The target is a bacterial phosphoribosyl-ATP diphosphatase, or possibly one domain of it. The site is a helical surface where aromatic and other nonpolar side chains lie beside a cluster of acidic ones. The binder is a nanobody of 123 residues.

Target sequence: MSKDWVDDIYQMQSKYRTRDWVENNPEKLKEFLKFRIAFLQEELDETRQAYMLNDAEEVVDGLIDLCVVAIGTLDAFGVDPYKAWDEVLYANMRKNVGVKAERPNPLGLPDLVKPEDWEAPSHKGNHGKFNDI

Starting nanobody: QVQLQESGGGLVQAGGSLRLSCTASGRRRSLSVMGWFRQAPGKEREFVATVNRLLGITDYADSVKGRFTISRDNAKNTVYLQMNSLKPEDTAVYYCAANRWFFELTLENADYWGQGTQVTVSS

In silico complex, binder last:
């Protein structure tokens, strides 16, 4: 049972030599990215169709396929997907209970405080080959 | 589930031409690569030609270069194989094959196969 989708997709891309193709065809990277974006759009459309047809099996498959295409594209363009993931995760998880507001909370909802030093995710230094198109 | 249906096979004299078609149907018809393999009697299935969705990039076996042309119509999910200057050694069952994820196609990675169409080239 796999627990590391990034490594799984790296191995899949290695088996089919996708990174080798990218390395040998730098002049085609713009069109390759256009192809991958179109692939994501088609997969999203198929997932929406599955929802409209009440096809839970295909909704699950479609959502997973979106992840495969997205991670595979990061991999093919030399982005570190673990680092990119950590940036997004860290920003999302930093909204924790902090200094509480003094106002009443009659519904018992959590008070969440964004730290004053909160920063949006940054992928600077991790753009891979996207800088080359 | 994707299904591949070939058509266009038949009997032709050497030097003649034939055009094969393969149409993909089913829910997941967005196929990154489609192509053709063939199997002559008593031989292993071998690569013939592929075309992928990336700029329509094509690849051909050396034995068919210059004689066969592969093309695709993405709107119809159909791939065509135009076979010119046919030789008796081109006689085989021709199989359509495809992969959803990869833009190159091999016997090992082909996830979908048609049932095959017979091409016979008489001398």
């Amino acid at each position: 049972m796999s627990k590391d989708w990034v490594d799984d997709i790296y191995q899949m891309q290695s088996k089919y030599r996708t990174r080798d193709w990218v390395e040998n065809n730098p002049e085609k990277l713009k069109e390759f990215l256009k192809f991958r974006i179109a692939f994501l759009q088609e997969e999203l459309d198929e997932t929406r169709q599955a929802y409209m047809l009440n096809d839970a099996e295909e909704v699950v498959d479609g959502l997973i396929d979106l992840c495969v295409v997205a991670i595979g594209t990061l991999d093919a363009f030399g982005v570190d997907p673990y680092k990119a993931w950590d940036e997004v995760l860290y920003a999302n998880m930093r909204k924790n209970v902090g200094v509480k507001a003094e106002r009443p909370n009659p519904l018992g909802l959590p008070d969440l405080v964004k730290p004053e030093d909160w920063e949006a995710p940054s992928h600077k230094g991790n753009h891979g080959k996207f800088n080359d198109i | 589930q994707v299904q591949l249906q070939e058509s266009g096979g038949g009997l032709v004299q050497a030097g003649g031409s034939l055009r094969l078609s393969c149409t993909a149907s089913g829910r997941r018809r967005s196929l990154s690569v489609m192509g053709w393999f063939r199997q002559a009697p008593g031989k292993e299935r071998e690569f013939v030609a592929t075309v992928n969705r990336l700029l329509g990039i094509t690849d051909y076996a050396d034995s068919v270069k210059g004689r066969f042309t592969i093309s695709r119509d993405n709107a119809k999910n159909t791939v065509y194989l135009q076979m010119n200057s046919l030789k008796p050694e081109d006689t085989a069952v021709y199989y359509c094959a495809a992969n959803r994820w990869f833009f190159e196609l091999t016997l090992e990675n082909a996830d979908y196969w048609g049932q095959g169409t017979q091409v016979t080239v008489s001398s």

Every structure and outcome here comes from a computer model, so each is plausible but unconfirmed by experiment. Residues are numbered sequentially along each chain, without an antibody numbering scheme.

At the start, the nanobody's CDR1 loop faces target acids including E42, E58 and D61. CDR2 meets the target's E31, F35 and E42, while CDR3 lies against its Y16, W21 and F39 and reaches E43 and D65. Each step makes one or more substitutions in the baseline, the best design so far.

## Step 1: Positions 54 and 57

What happens when the binder takes L54R and I57T, both in CDR2?

Prediction: Computed binding goes up, and this design becomes the baseline. The binder's L54 packs only on the target's F35. R54 keeps that contact, extends along A38 and F39, and forms a salt bridge with E42. Arginine seems suited to this border between nonpolar and acidic surface, since it has a hydrocarbon stem and a positive tip.

I57 has no steady contact, and T57 only grazes the target's E31. Elsewhere, the binder's N52 settles on F35, its L55 gains K34, and its S30 moves a hydrogen bond from E42 to E43. R54 is the likelier contributor, but the substitutions arrive together and neither can take sole credit.

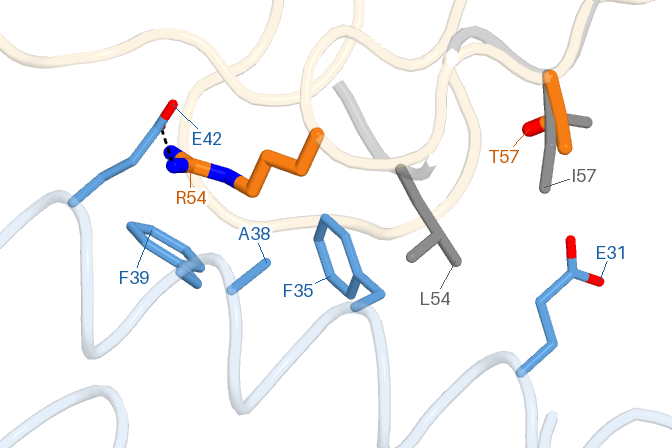
L54R and I57T near the target's E31, F35, A38, F39 and E42, with the old binder laid onto the new pose, old side chains gray, new ones orange and target residues blue. In every panel, a dashed line is a polar contact in that particular model; the text counts only contacts that most of the models share.

## Step 2: Position 109

How does the binder respond to N109S in CDR3?

Prediction: Computed binding holds about level, and the baseline keeps N109. The asparagine rests on the target's Y16, which the shorter serine hardly reaches. Loosening this contact has no clear cost, so it probably contributes little.

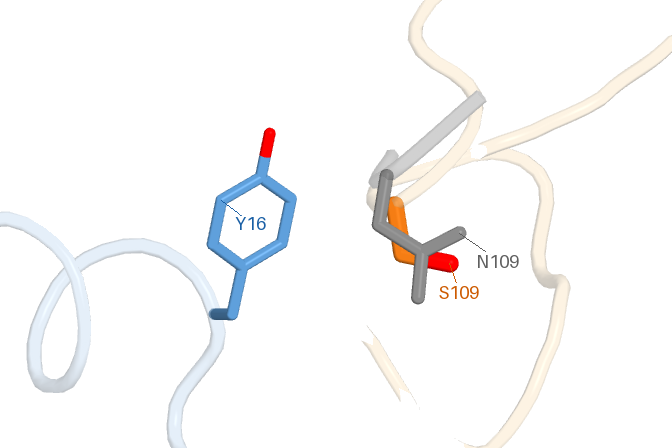
N109S beside the target's Y16.

## Step 3: Position 102

What does F102G in the binder's CDR3 do?

Prediction: Computed binding goes down sharply, so F102 stays. Its ring packs on the target's Y16, whereas glycine only brushes Y16 and F35. Other packing disappears too: the binder's S32 leaves F35, L55 leaves K34, and F103 leaves E31. Removing the side chain probably opens a gap, and the added backbone freedom may unsettle the loop and its neighbors.

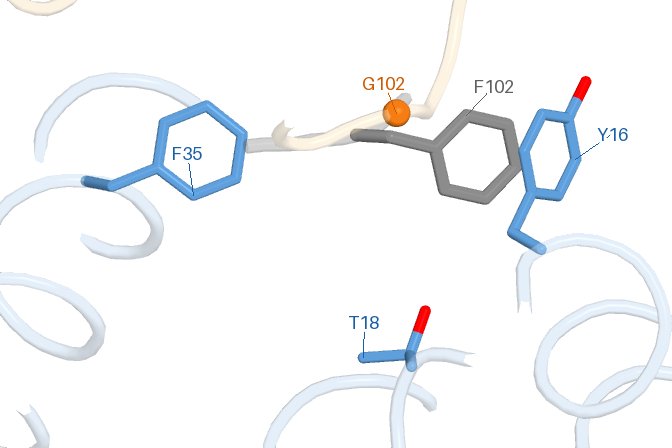
F102G with the target's Y16, T18 and F35.

## Step 4: Positions 55 and 57

What follows from pairing L55S with T57H in the binder's CDR2?

Prediction: With this pair, computed binding goes down, and neither substitution is kept. L55 lies across the target's E31, K34 and F35, where it can cover the ring and the hydrocarbon stems of the charged residues. Small, polar S55 retains only a faint touch on E31. H57 skims E31 much as T57 does. Lost leucine packing is the likely cause, although the histidine may play a part.

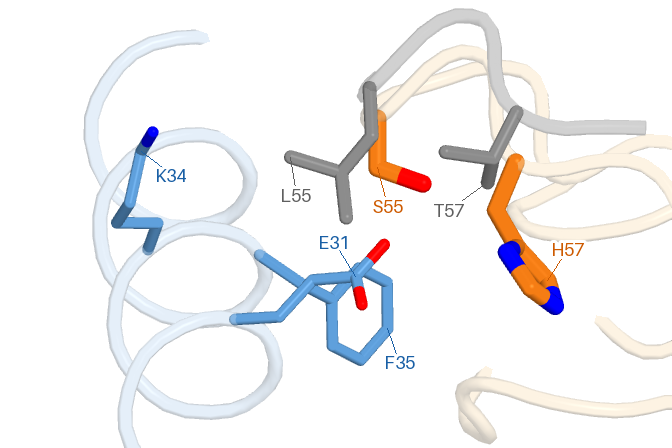
L55S and T57H near the target's E31, K34 and F35.

## Step 5: Position 55

How does the binder fare with L55G alone?

Prediction: Computed binding goes down steeply, and the baseline retains L55. Glycine makes no lasting contact in place of the leucine's packing on the target's E31, K34 and F35. The binder's N52 and R54 also come off F35, and its S30 loses the hydrogen bond to E43. A new contact between binder N99 and target Y16 does not compensate. Together with step 4, this suggests that the leucine's nonpolar bulk helps seat CDR2.

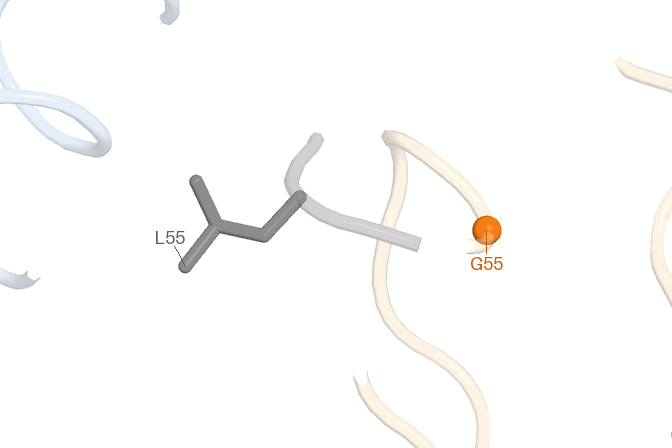
L55G, with the old binder laid onto the new pose and no target residue close enough to be drawn.

## Step 6: Position 102

What is the effect of F102M in the binder's CDR3?

Prediction: Computed binding goes up, and M102 joins the baseline. Methionine packs on the target's Y16, as phenylalanine does. Meanwhile, the binder's W101 stops packing on D65 and its N109 stops packing on Y16, so the contacts do not explain the gain. A flexible nonpolar chain may simply fit better than a rigid ring. Read alongside F102G, this suggests a position that needs bulk but need not be aromatic.

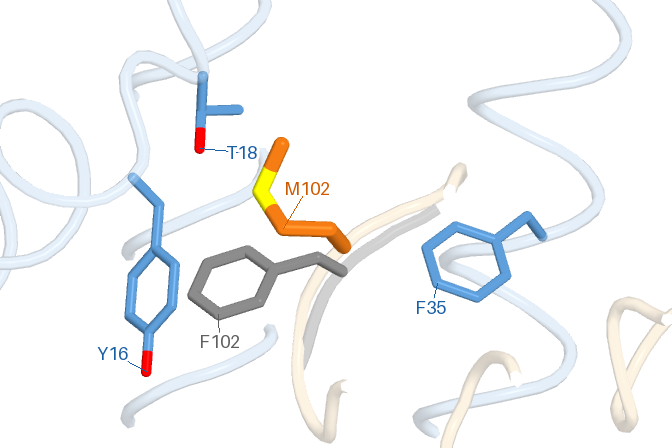
F102M with the target's Y16, T18 and F35.

## Step 7: Position 53

Where does R53K in the binder's CDR2 lead?

Prediction: Although the charge is the same, computed binding goes down, and R53 remains. The arginine forms a salt bridge with the target's E42, while lysine finds no stable partner. Arginine reaches slightly farther and offers a broad, flat group for hydrogen bonding to a carboxylate, which may be what this spot requires.

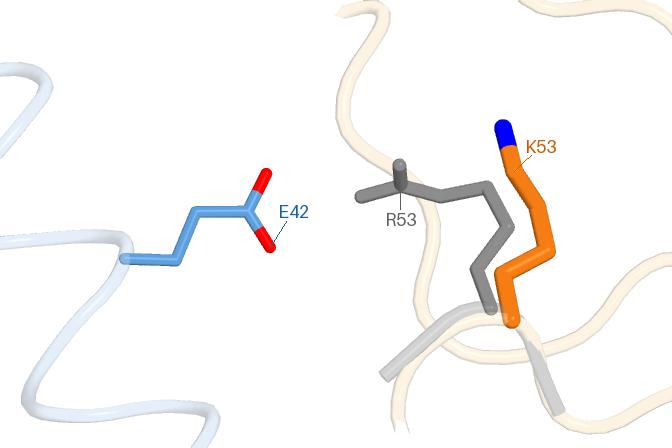
R53K near the target's E42.

## Step 8: Position 32

What comes of S32L in the binder's CDR1?

Prediction: Computed binding goes down by a wide margin, and the baseline keeps S32. The serine sits against the target's F35. With leucine, the model cannot place the binder reliably, so there are no new contacts to trust. Leucine often suits an aromatic neighbor, but here there may be room only for a small side chain.

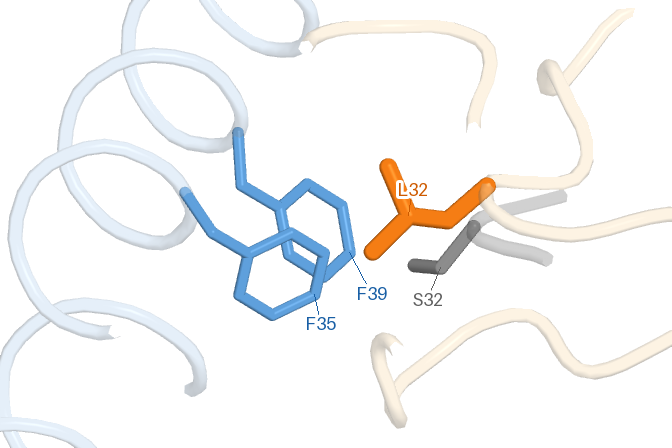
S32L with the target's F35 and F39.

## Step 9: Position 104

How does E104A in the binder's CDR3 turn out?

Prediction: Alanine sends computed binding down, so E104 stays. The glutamate packs on the target's W21, hydrogen bonds to it, and forms a salt bridge with K28. Alanine is too short and nonpolar to keep these contacts. Though much of the site is acidic, this corner appears to welcome a negative charge.

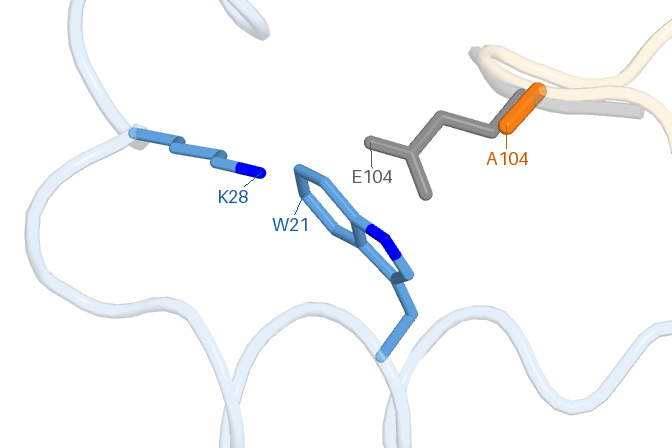
E104A near the target's W21 and K28.

## Step 10: Positions 32 and 100

What if the binder combines S32I in CDR1 with R100Y in CDR3?

Prediction: Computed binding goes down heavily, and the baseline is unchanged. In the baseline, S32 rests on the target's F35 and R100 forms salt bridges with E43 and D65. The variant has no dependable modelled placement. Isoleucine may crowd F35, as leucine seems to in step 8, and tyrosine lacks the charge to pair with the acids. Either could be responsible, so the value of R100 alone remains uncertain.

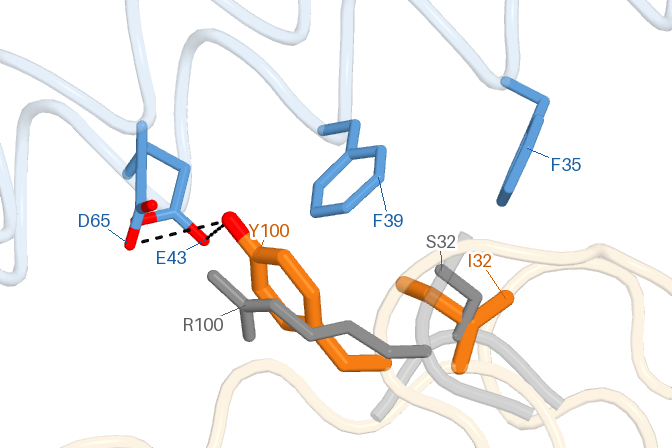
S32I and R100Y with the target's F35, F39, E43 and D65.

## Step 11: Positions 30 and 54

What do S30D in the binder's CDR1 and R54H in its CDR2 do together?

Prediction: Computed binding goes a long way down, and both are dropped. In the current baseline, S30 hydrogen bonds to the target's E46. D30 instead packs on F39 and brings a negative charge close to E42 and E43, which probably repel it.

H54 keeps the arginine's packing on F35 and A38 but loses F39. It lies against E42 with a hydrogen bond in place of the salt bridge, as fits a mostly uncharged side chain. The binder's W101 also leaves the target's M12. Both substitutions make the binder less positive opposite acids, and their effects cannot be separated.

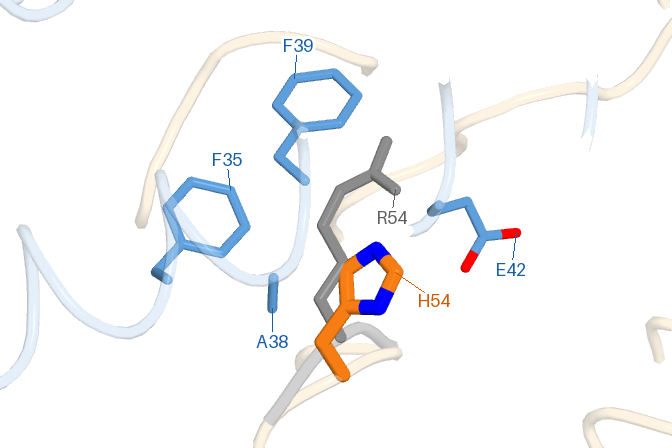
R54H with the target's F35, A38, F39 and E42.

## Step 12: Position 27

How does R27S in the binder's CDR1 affect the complex?

Prediction: Computed binding goes up, making this the new baseline. R27 packs on the target's E57 and forms salt bridges with E57 and E58, whereas S27 has no steady contact. The binder's R28 now packs on E58, and its R54 loses A38. These changes do not readily explain the gain. Perhaps the salt bridges are worth little, or removing one of the adjacent arginines at positions 27 to 29 lets the loop settle.

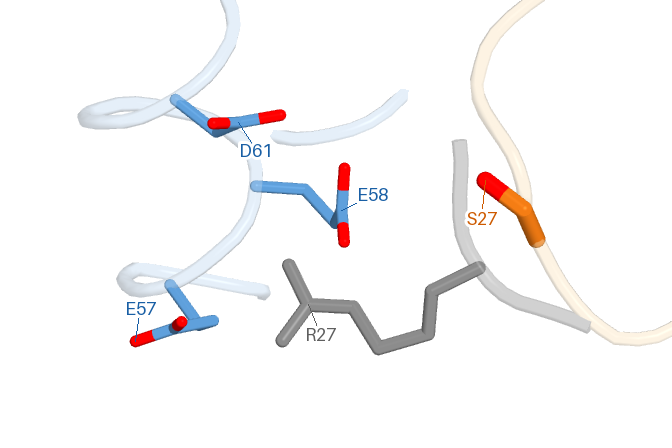
R27S near the target's E57, E58 and D61.

## Step 13: Position 54

What happens with R54F in the binder's CDR2?

Prediction: Computed binding goes down markedly, and R54 is retained. The arginine packs on the target's F35 and F39 and pairs with E42. Phenylalanine covers F35, A38, F39 and E42, and the binder's S30 gains a hydrogen bond to E42, but the salt bridge is gone. Broader packing apparently cannot replace a positive charge beside this acid, a reading that also fits R54H.

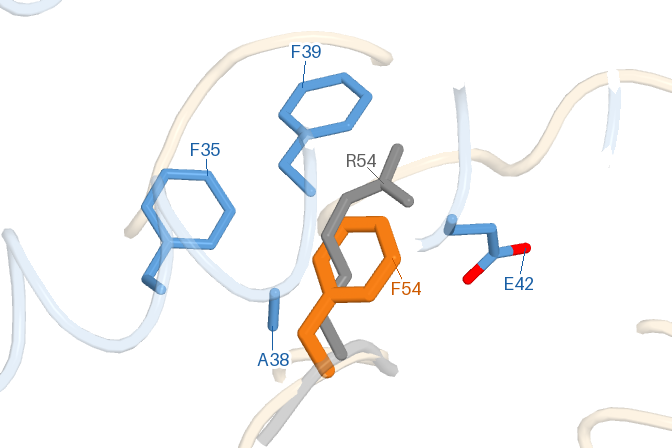
R54F with the target's F35, A38, F39 and E42.

## Step 14: Position 30

What does S30H bring to the binder's CDR1?

Prediction: Here computed binding goes down, so the serine stays. S30 hydrogen bonds to the target's E46, while H30 both hydrogen bonds to and packs on E42 and E46. The added contacts leave the decline unexplained. One possibility is that the larger ring crowds the space around E42, which the binder's R53 and R54 also use.

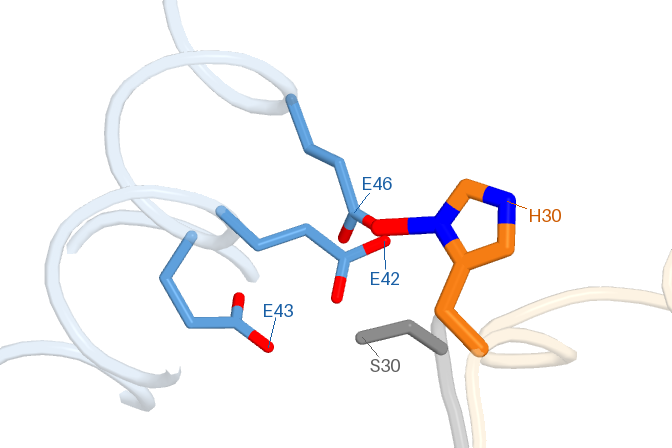
S30H near the target's E42, E43 and E46.

## Step 15: Positions 28 and 29

What results from R28G with R29Y in the binder's CDR1?

Prediction: Computed binding goes down substantially, and the baseline keeps both arginines. R28 packs on the target's E58, and R29 now packs on D61 and forms salt bridges with D61 and D65. G28 and Y29 make only glancing contact with E58 and D61, respectively. Stripping positive charge from this acidic patch is a likely cause, though the pair does not reveal which arginine matters more.

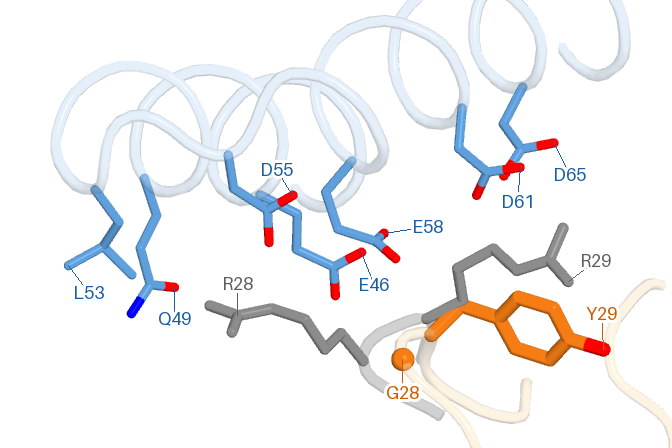
R28G and R29Y with nearby target residues including E58, D61 and D65.

## The resulting design

The best design overall is the baseline from step 12, carrying R27S, L54R, I57T and F102M. Its computed binding is far above that of the starting nanobody, and its interface is modelled with confidence.

Final nanobody: QVQLQESGGGLVQAGGSLRLSCTASGSRRSLSVMGWFRQAPGKEREFVATVNRRLGTTDYADSVKGRFTISRDNAKNTVYLQMNSLKPEDTAVYYCAANRWMFELTLENADYWGQGTQVTVSS

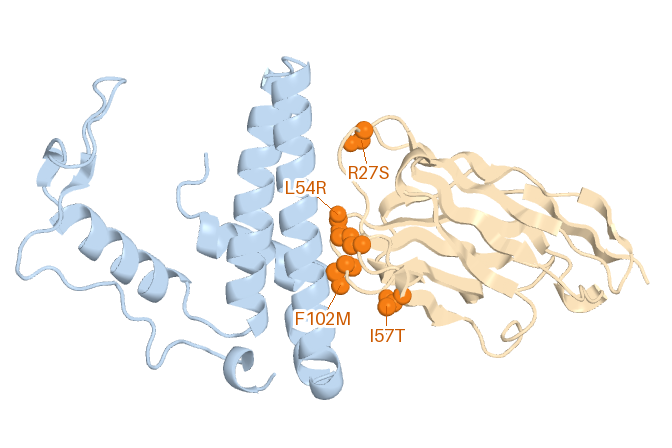
The whole final complex, with the target pale blue, the binder pale orange and side chains that differ from the start as orange spheres.

## What this target wants

The predictions favor nonpolar packing on the target's aromatic surface. The binder's L55 covers E31, K34 and F35, and methionine at binder position 102 does better than phenylalanine against Y16. The binder's W101 lies on M12, Y16, F39, V68 and V69, and its F103 on W21, E31, F32 and F35, though neither is tested by substitution.

They also favor well-placed charges: arginines at binder positions 53 and 54 for the target's E42, and glutamate at 104 for W21 and K28. The binder's R28, R29 and R100 appear worth keeping opposite E58, D61, D65 and E43, but that evidence comes only from paired substitutions. Binder position 27 does better with serine than arginine, and 109 tolerates serine.

Small serines are favored at binder positions 30 and 32. The predictions argue against enlarging them, against glycine at 55 or 102, against lysine at 53 or an aromatic ring at 54, and probably against a negative charge near the target's E42 and E43.